# Shaping a minibinder against a Chryseobacterium DUF5648 protein

The target is a DUF5648 domain-containing protein from an unclassified Chryseobacterium, and the sequence used here may be just one domain of it.

Target sequence: MRKLLFASACALTLLSCVREESDIQGEYDTKNINKSTLVKGGEASKTWEKVITRYYSNTLMKHYFGSPNQLPPGFPALGWRDEGTAFILAGESGLGHIDPLYSMVHPGNGDNVIIFAHDIPAVAAQGYQQKELIGYAYGPDGTPVYRYYRPSKHGHLYTTNWNELGGGGNGWTYEGVFFYAK

The starting binder has 64 residues: DEYEEKAKEKIKEFYELMKKAGLDPKDFTDDEKKLLDKVLDEAKKNPDKDVSLPFIYFAAIIRQ

This is the structural model for those sequences.
């Protein structure tokens, strides 16, 4: 169960992905934050590790997280910009990497979330679809991956770089360390 | 061959998703038709990959 930093009363129905809406200038956030601060993400050191790349759509003002060799067809035509390695996951379950992580996308607004298996029913009840296993989380000795939500665009961001958004701001709500990566 | 048949199936799947979403190409602008053509061309080149996610994002762009 995930703790909410701010909207605890509303969180009863949204514990796994609860967010609070705030106004932001999305063009500002997109341009300045994505370009200047995406410097962390690590490198895969084993062939079974899953490199997860961060993509950004200026048109939708949303992020997408996925393997570069597993991108859906049409993504180049749809204008997704490669922002580099977001983080690295284990490619299989083992000591210290036992928790599968799934990507899901909301068909109404295009929001992409990364969640654990136990969160799937609640996230699916919110309308998210397209469940895909993307890898396995590491334990708490791994690299923390911070989750943020931008209510004005219904968009999530995941980053290992604390300096990118810190405790939030510019319309982004910090939602805590959501999982650990390599 | 088998790849050509799979590509045709993916195009059919994309059009079925459009139909279910109420998106009719007759209502598209020229730029929207060009975008559709590019996305379908990518789907034909990758017939083993799912088209539902590309469709979701195509539809999101069209409806903006």

The site on the target includes a proline-rich loop (Pro72, Pro73, Gly74), a short helix bearing Phe75, Ala77 and Leu78, and nearby Tyr64, Trp80 and Val105. Thr59, Leu60, Gln130 and the stretch from Pro107 to Gly110 border it. The binder meets this surface with its second and third helices and adjoining loops.

All structures and outcomes here reflect how a prediction model sees the interface, not laboratory measurement. Each candidate is compared with the parent sequence, the best design up to that point. Mutations always refer to the binder.

## The third helix and the loop before it

The first candidate is Pro54Tyr/Tyr57Val. In the binder's third helix, Pro54 rests against target Pro72 and Pro73. Binder Tyr57 lies among target Leu60, Tyr64, Phe75, Trp80, Val105 and Gly110, and hydrogen bonds to the Gly110 backbone. In this variant, predicted recognition of the target is far poorer, and no reliable binding arrangement emerges. Valine is probably too short to replace the ring, while tyrosine may crowd the prolines; either could be responsible.

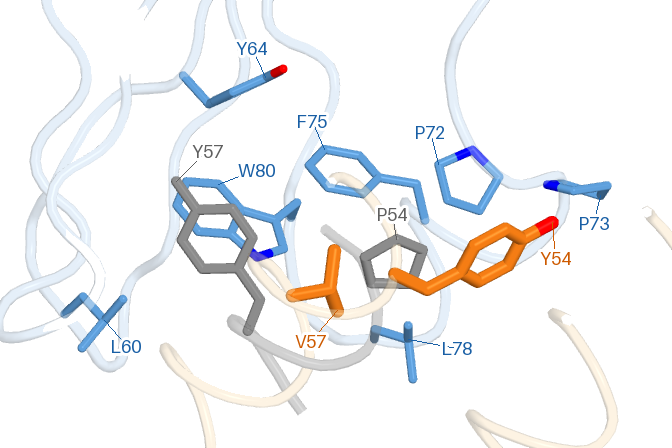
Pro54Tyr/Tyr57Val near target Tyr64, Pro72, Pro73, Phe75 and Trp80, with old side chains in gray, new ones in orange and target residues in blue. In every panel, a dashed line is a polar contact in that particular model; only those that persist from model to model count as bonds in the text.

Asp50Ile alters a loop residue that only grazes target Pro73 and Gln130. Engineered into the parent sequence, it loosens predicted binding. Isoleucine just brushes Gln130, and binder Ser52 gains a hydrogen bond to that residue. These contacts do not explain the decline, though aspartate may simply suit an exposed loop better.

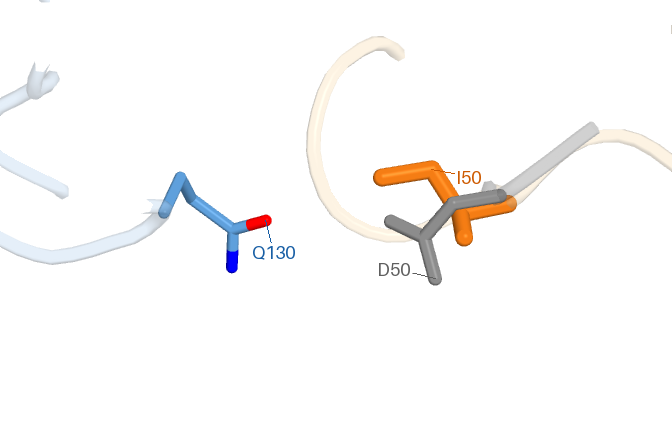
Asp50Ile beside target Gln130.

Glu42Tyr/Pro54Arg changes Glu42, which lies against target Pro73 and Gly74 from the second helix, along with Pro54 at the target's proline pair. The modelled effect on binding is negative. Tyr42 keeps the same neighbors, while Arg54 touches Pro73 and hydrogen bonds to its backbone but leaves Pro72. Extra bulk at either position may outweigh the new bond.

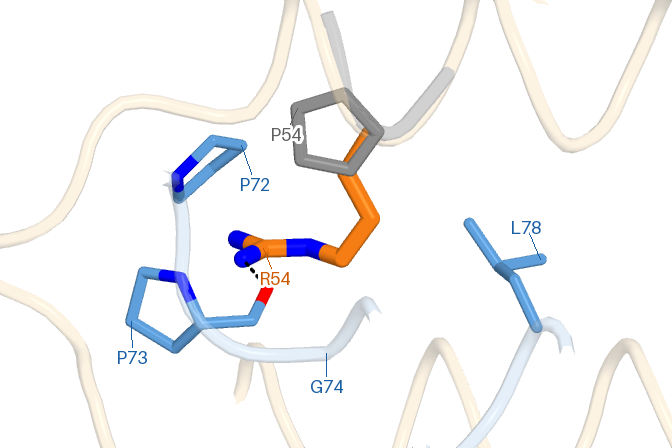
Pro54Arg with target Pro72, Pro73, Gly74 and Leu78.

In Ala43Trp/Lys49Arg, the original alanine scarcely reaches target Pro73, while the lysine touches Pro73 and hydrogen bonds to the backbone of target Leu71. Predicted recognition is intact, about level with the parent sequence, which is retained. Trp43 now leans on Pro73, and Arg49 bonds to the backbones of both Gln70 and Leu71. Binder Glu42 trades Pro73 for target Pro76 and Ala77, bonding to the latter's backbone. This edge apparently has room for larger residues but offers little reward for them.

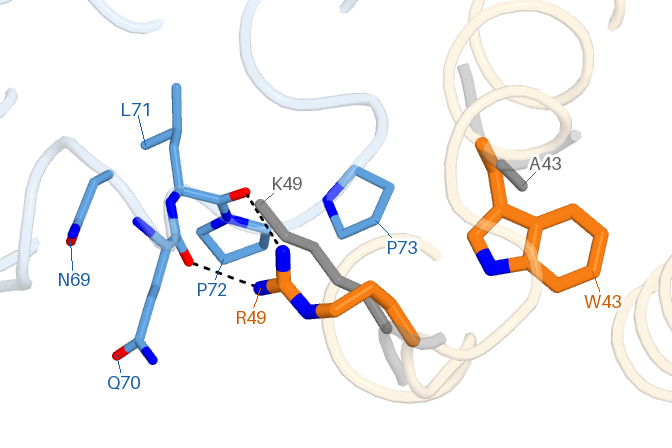
Ala43Trp/Lys49Arg near target Gln70, Leu71, Pro72 and Pro73.

Lys49Met/Ala60Trp replaces the same hydrogen-bonding lysine and a third-helix alanine that touches target Leu60. The pair weakens computed binding. Met49 stays against Pro73 without the bond to Leu71, and Trp60 extends from Leu60 to target Gly108 and Asn109. The binder shifts, losing the contact between its Glu42 and Pro73 and the hydrogen bond from its Gln64 to target Thr59. The bulky indole plausibly displaces the helix, although it is not tested alone.

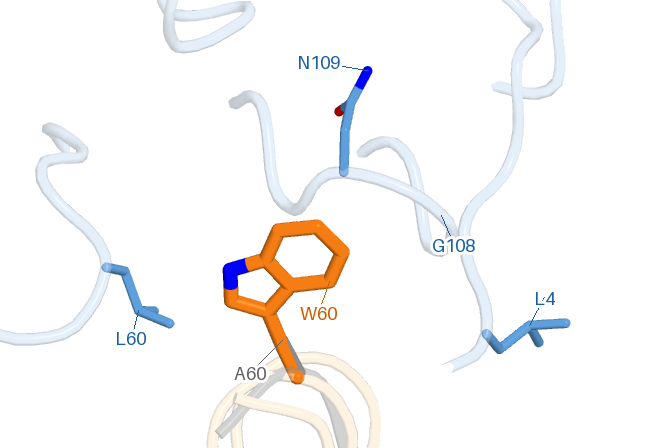
Ala60Trp with target Leu60, Gly108 and Asn109.

## The second helix and the patch around target Leu78

Lys38Arg/Val39Gly changes neighbors in the second helix: Lys38 has only a glancing contact with target Ala77, and Val39 sits against target Leu78. The predicted effect on binding is negative. Arg38 settles against Ala77 and binder Leu53 reaches target Gln130, but Gly39 makes no lasting contact. Binder Phe58 also leaves Leu78, and Glu42 leaves Pro73. Glycine is the likelier cause, since it removes a hydrophobic side chain and tends to destabilize helices.

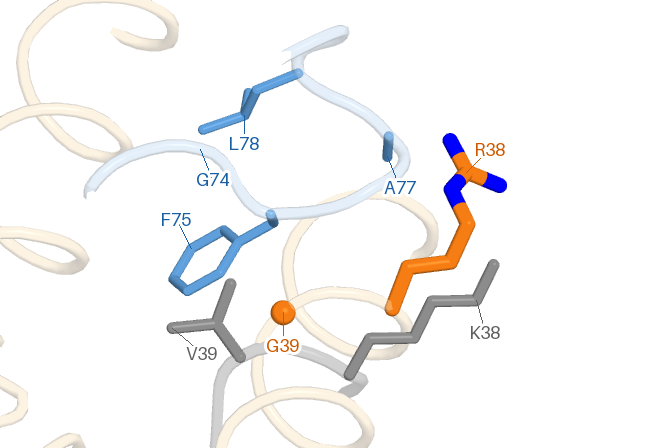
Lys38Arg/Val39Gly near target Gly74, Phe75, Ala77 and Leu78.

Leu35Asn/Ile56Phe involves both helices. Leu35 helps cover target Leu78, while Ile56 contacts target Pro107 and Gln130. Recognition is predicted to be much poorer, and the binder cannot be placed with confidence. Asparagine puts a polar amide beside a hydrophobic residue, and phenylalanine may be too large for the space by Pro107. Their contributions cannot be separated.

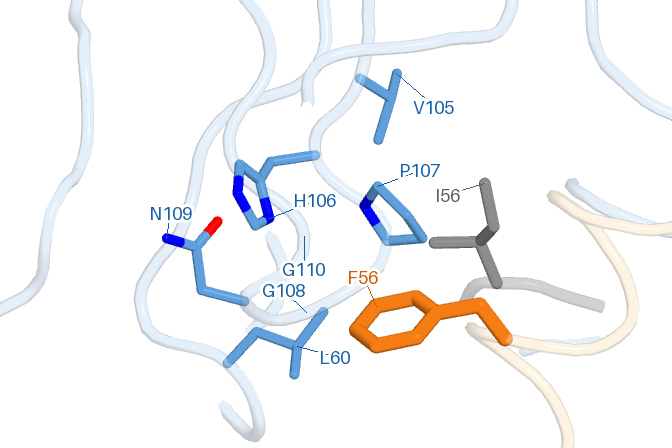
Ile56Phe beside the target stretch from Val105 to Gly110.

Lys38Tyr changes only the lysine that skims target Ala77. Introduced into the parent sequence, it loosens modelled binding and leaves the binder's position uncertain. The original contact is too slight to explain this. A flexible, charged side chain may fit this rim better than a rigid ring.

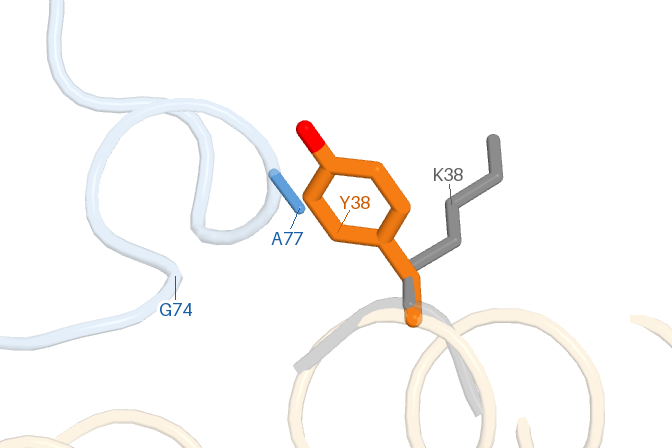
Lys38Tyr near target Gly74 and Ala77.

Val39Ile/Ala60Pro alters the valine against target Leu78 and the alanine against target Leu60. The computed effect on binding is strongly negative, with no dependable model of the complex. Isoleucine is a conservative change, whereas proline within a helix removes a backbone hydrogen bond and encourages a kink. Ala60Pro is therefore the main suspect.

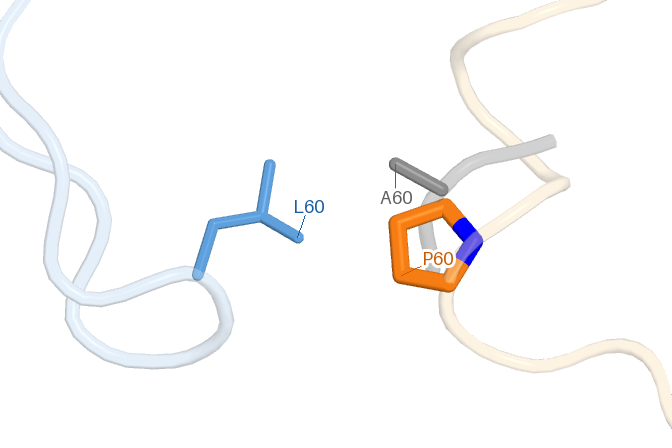
Ala60Pro beside target Leu60, with the variant overlaid on the parent's pose.

## The aromatic cluster and its flanks

Leu53Trp enlarges a third-helix residue that nestles among target Tyr64, Pro72 and Val105. In this variant, predicted recognition is far poorer, and no convincing placement is found. As the only mutation, tryptophan accounts for the loss, most likely because a space that fits leucine cannot hold an indole.

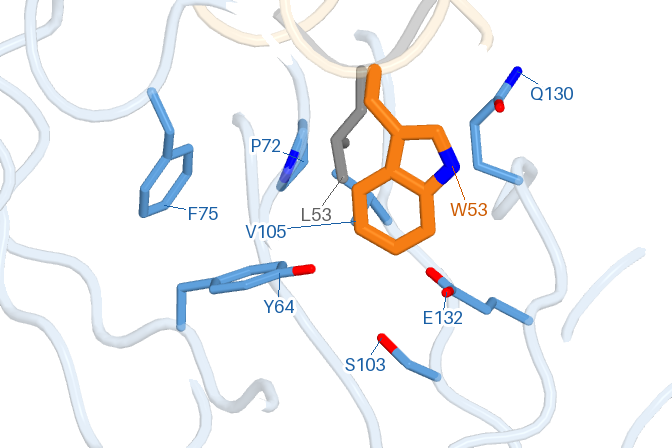
Leu53Trp among target Tyr64, Pro72, Phe75, Val105 and Gln130.

Lys49Ser/Tyr57Phe changes two residues that hydrogen bond to the target backbone: Lys49 at Leu71, and Tyr57 at Gly110, from within the aromatic cluster. Together the mutations tighten predicted binding, and this candidate becomes the parent sequence. Both hydrogen bonds disappear. Ser49 still touches Pro73, while Phe57 keeps Tyr64, Phe75, Trp80, Val105 and Gly110 and exchanges Leu60 for Leu78. Binder Ala60 moves from target Leu60 to Asn109, and binder Glu42 and Phe58 lose Pro73 and Leu78, respectively.

A ring without a hydroxyl may sit more comfortably in these largely nonpolar surroundings, though serine could also contribute. Evidently neither hydrogen bond is essential to the modelled interface.

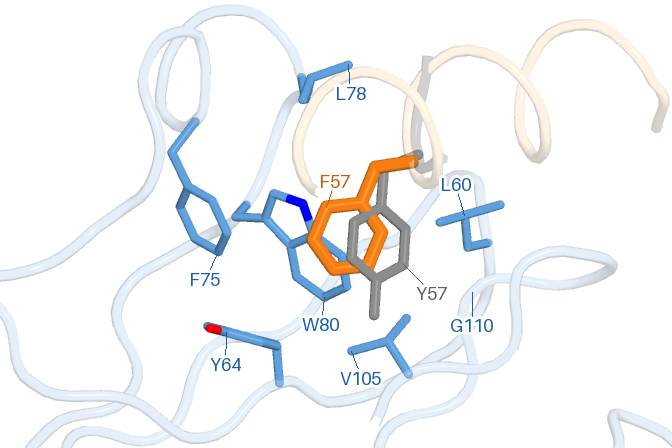
Tyr57Phe among target Tyr64, Phe75, Leu78, Trp80, Val105 and Gly110.

Leu35Glu/Gln64Tyr is made in this new background, where Leu35 only brushes target Ala77 and the terminal Gln64 hydrogen bonds to the backbone of target Thr59. The expected effect on binding is strongly negative, and the binder's placement becomes unreliable. Glutamate brings charge near a hydrophobic patch and may disturb the binder's own packing, while tyrosine may not reproduce the bond to Thr59. Both polar replacements of Leu35 accompany large losses, but neither is tested alone.

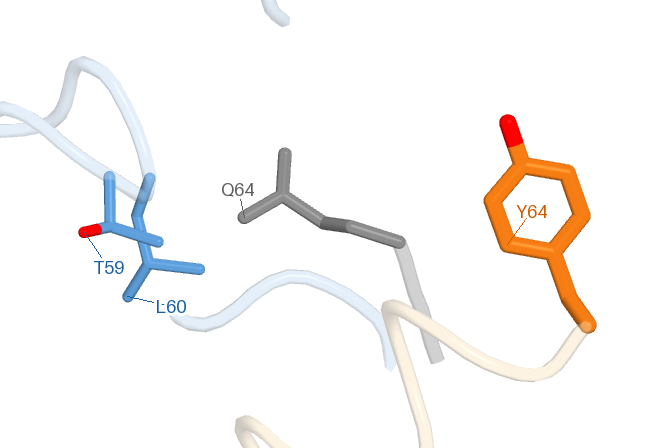
Gln64Tyr near target Thr59 and Leu60, with the variant overlaid on the parent's pose.

## Around the target's proline loop

Pro54Ala returns to the third-helix residue facing target Pro72 and Pro73. In this variant, predicted recognition is better, and the mutation joins the parent sequence. Ala54 touches only Pro73, but the second helix gains contacts: binder Lys38 meets target Ala77, and binder Glu42 and Ala43 meet Pro73. A small, helix-favoring residue probably lets both helices settle closer to the target. That reading also fits the poorer candidates carrying tyrosine or arginine here.

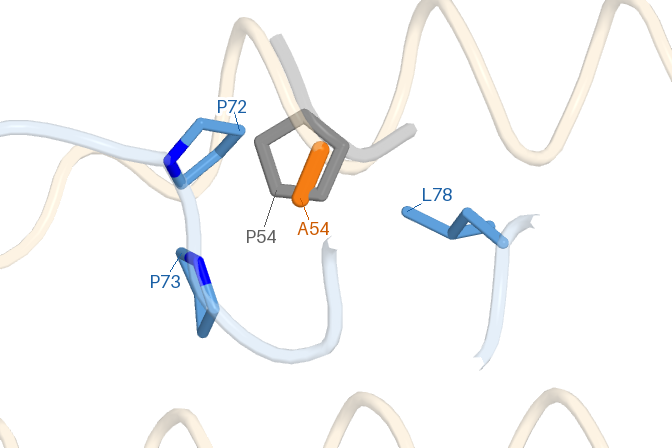
Pro54Ala with target Pro72, Pro73 and Leu78.

Val39Ile/Glu42Asp lengthens the residue against target Leu78 and shortens the one against target Pro73 and Gly74. Engineered into the parent sequence, the pair tightens modelled binding, and both mutations are carried forward. Ile39 spans Leu78 and Pro73, while Asp42 keeps Pro73 and hydrogen bonds to the Gly74 backbone. Binder Phe58 gives up a contact with Leu78. Better hydrophobic filling and a well-placed carboxylate could each help. The result also supports proline as the problem in Val39Ile/Ala60Pro.

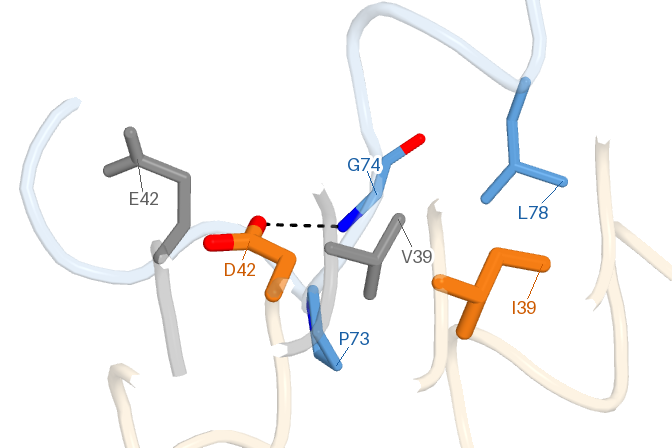
Val39Ile/Glu42Asp with target Pro73, Gly74 and Leu78.

Asp42Trp/Ile56Phe replaces the aspartate bonded to target Gly74 and the isoleucine against target Pro107 and Gln130. The predicted effect on binding is strongly negative, with no trustworthy arrangement of the two proteins, so the parent sequence stands. Tryptophan cannot accept a hydrogen bond as aspartate does, and either ring may crowd the target. Ile56Phe appears in two large losses, which casts suspicion on it without isolating it.

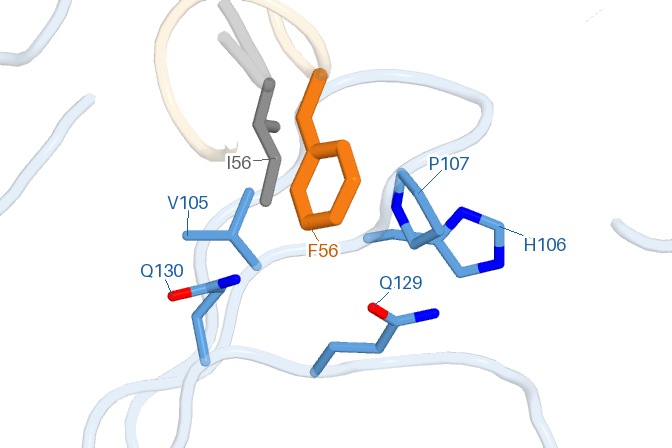
Ile56Phe near target Val105, His106, Pro107, Gln129 and Gln130.

## What the target wants from a binder

The best design carries Val39Ile/Glu42Asp/Lys49Ser/Pro54Ala/Tyr57Phe. Its interface is modelled with confidence, and it is predicted to bind far better than the starting design.

Final sequence: DEYEEKAKEKIKEFYELMKKAGLDPKDFTDDEKKLLDKILDDAKKNPDSDVSLAFIFFAAIIRQ

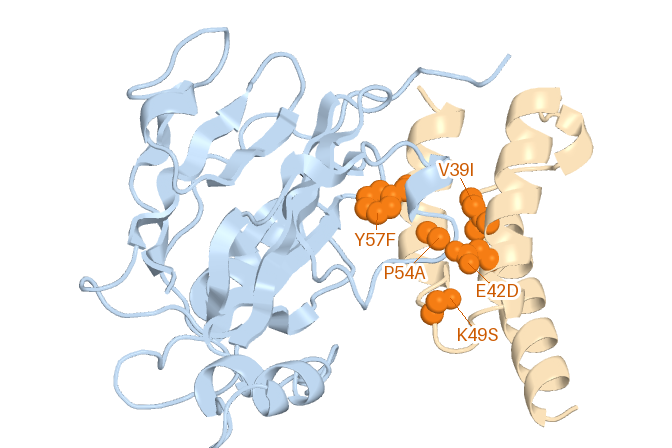
The final complex, with the target in pale blue, the binder in pale orange and side chains that differ from the start as orange spheres.

The predictions favor a closely fitted hydrophobic center. Binder position 57 suits phenylalanine, set among target Tyr64, Phe75, Leu78, Trp80 and Val105. Beside it, Leu53 and Ile56 supply moderate aliphatic bulk. Binder Leu35, Ile39 and Ile61 cover target Leu78, although position 61 is never varied.

Around target Pro73, the predictions favor compact side chains: alanine at binder position 54, serine at 49, and aspartate at 42, where it bonds to the Gly74 backbone. Toward the binder's end, Ala60 fits against target Leu60 and Asn109, and Gln64 bonds to the Thr59 backbone. The charged Lys38 and Asp50 are best retained at the margins.

The clearest thing to avoid is tryptophan at binder position 53; tyrosine at 38 and isoleucine at 50 also weaken predicted binding on their own. Paired mutations argue less directly against large residues at 42, 54, 56, 60 and 64, polar ones at 35, glycine at 39, valine at 57 and proline at 60. Throughout, the predictions reward a close fit more consistently than added bulk or extra hydrogen bonds.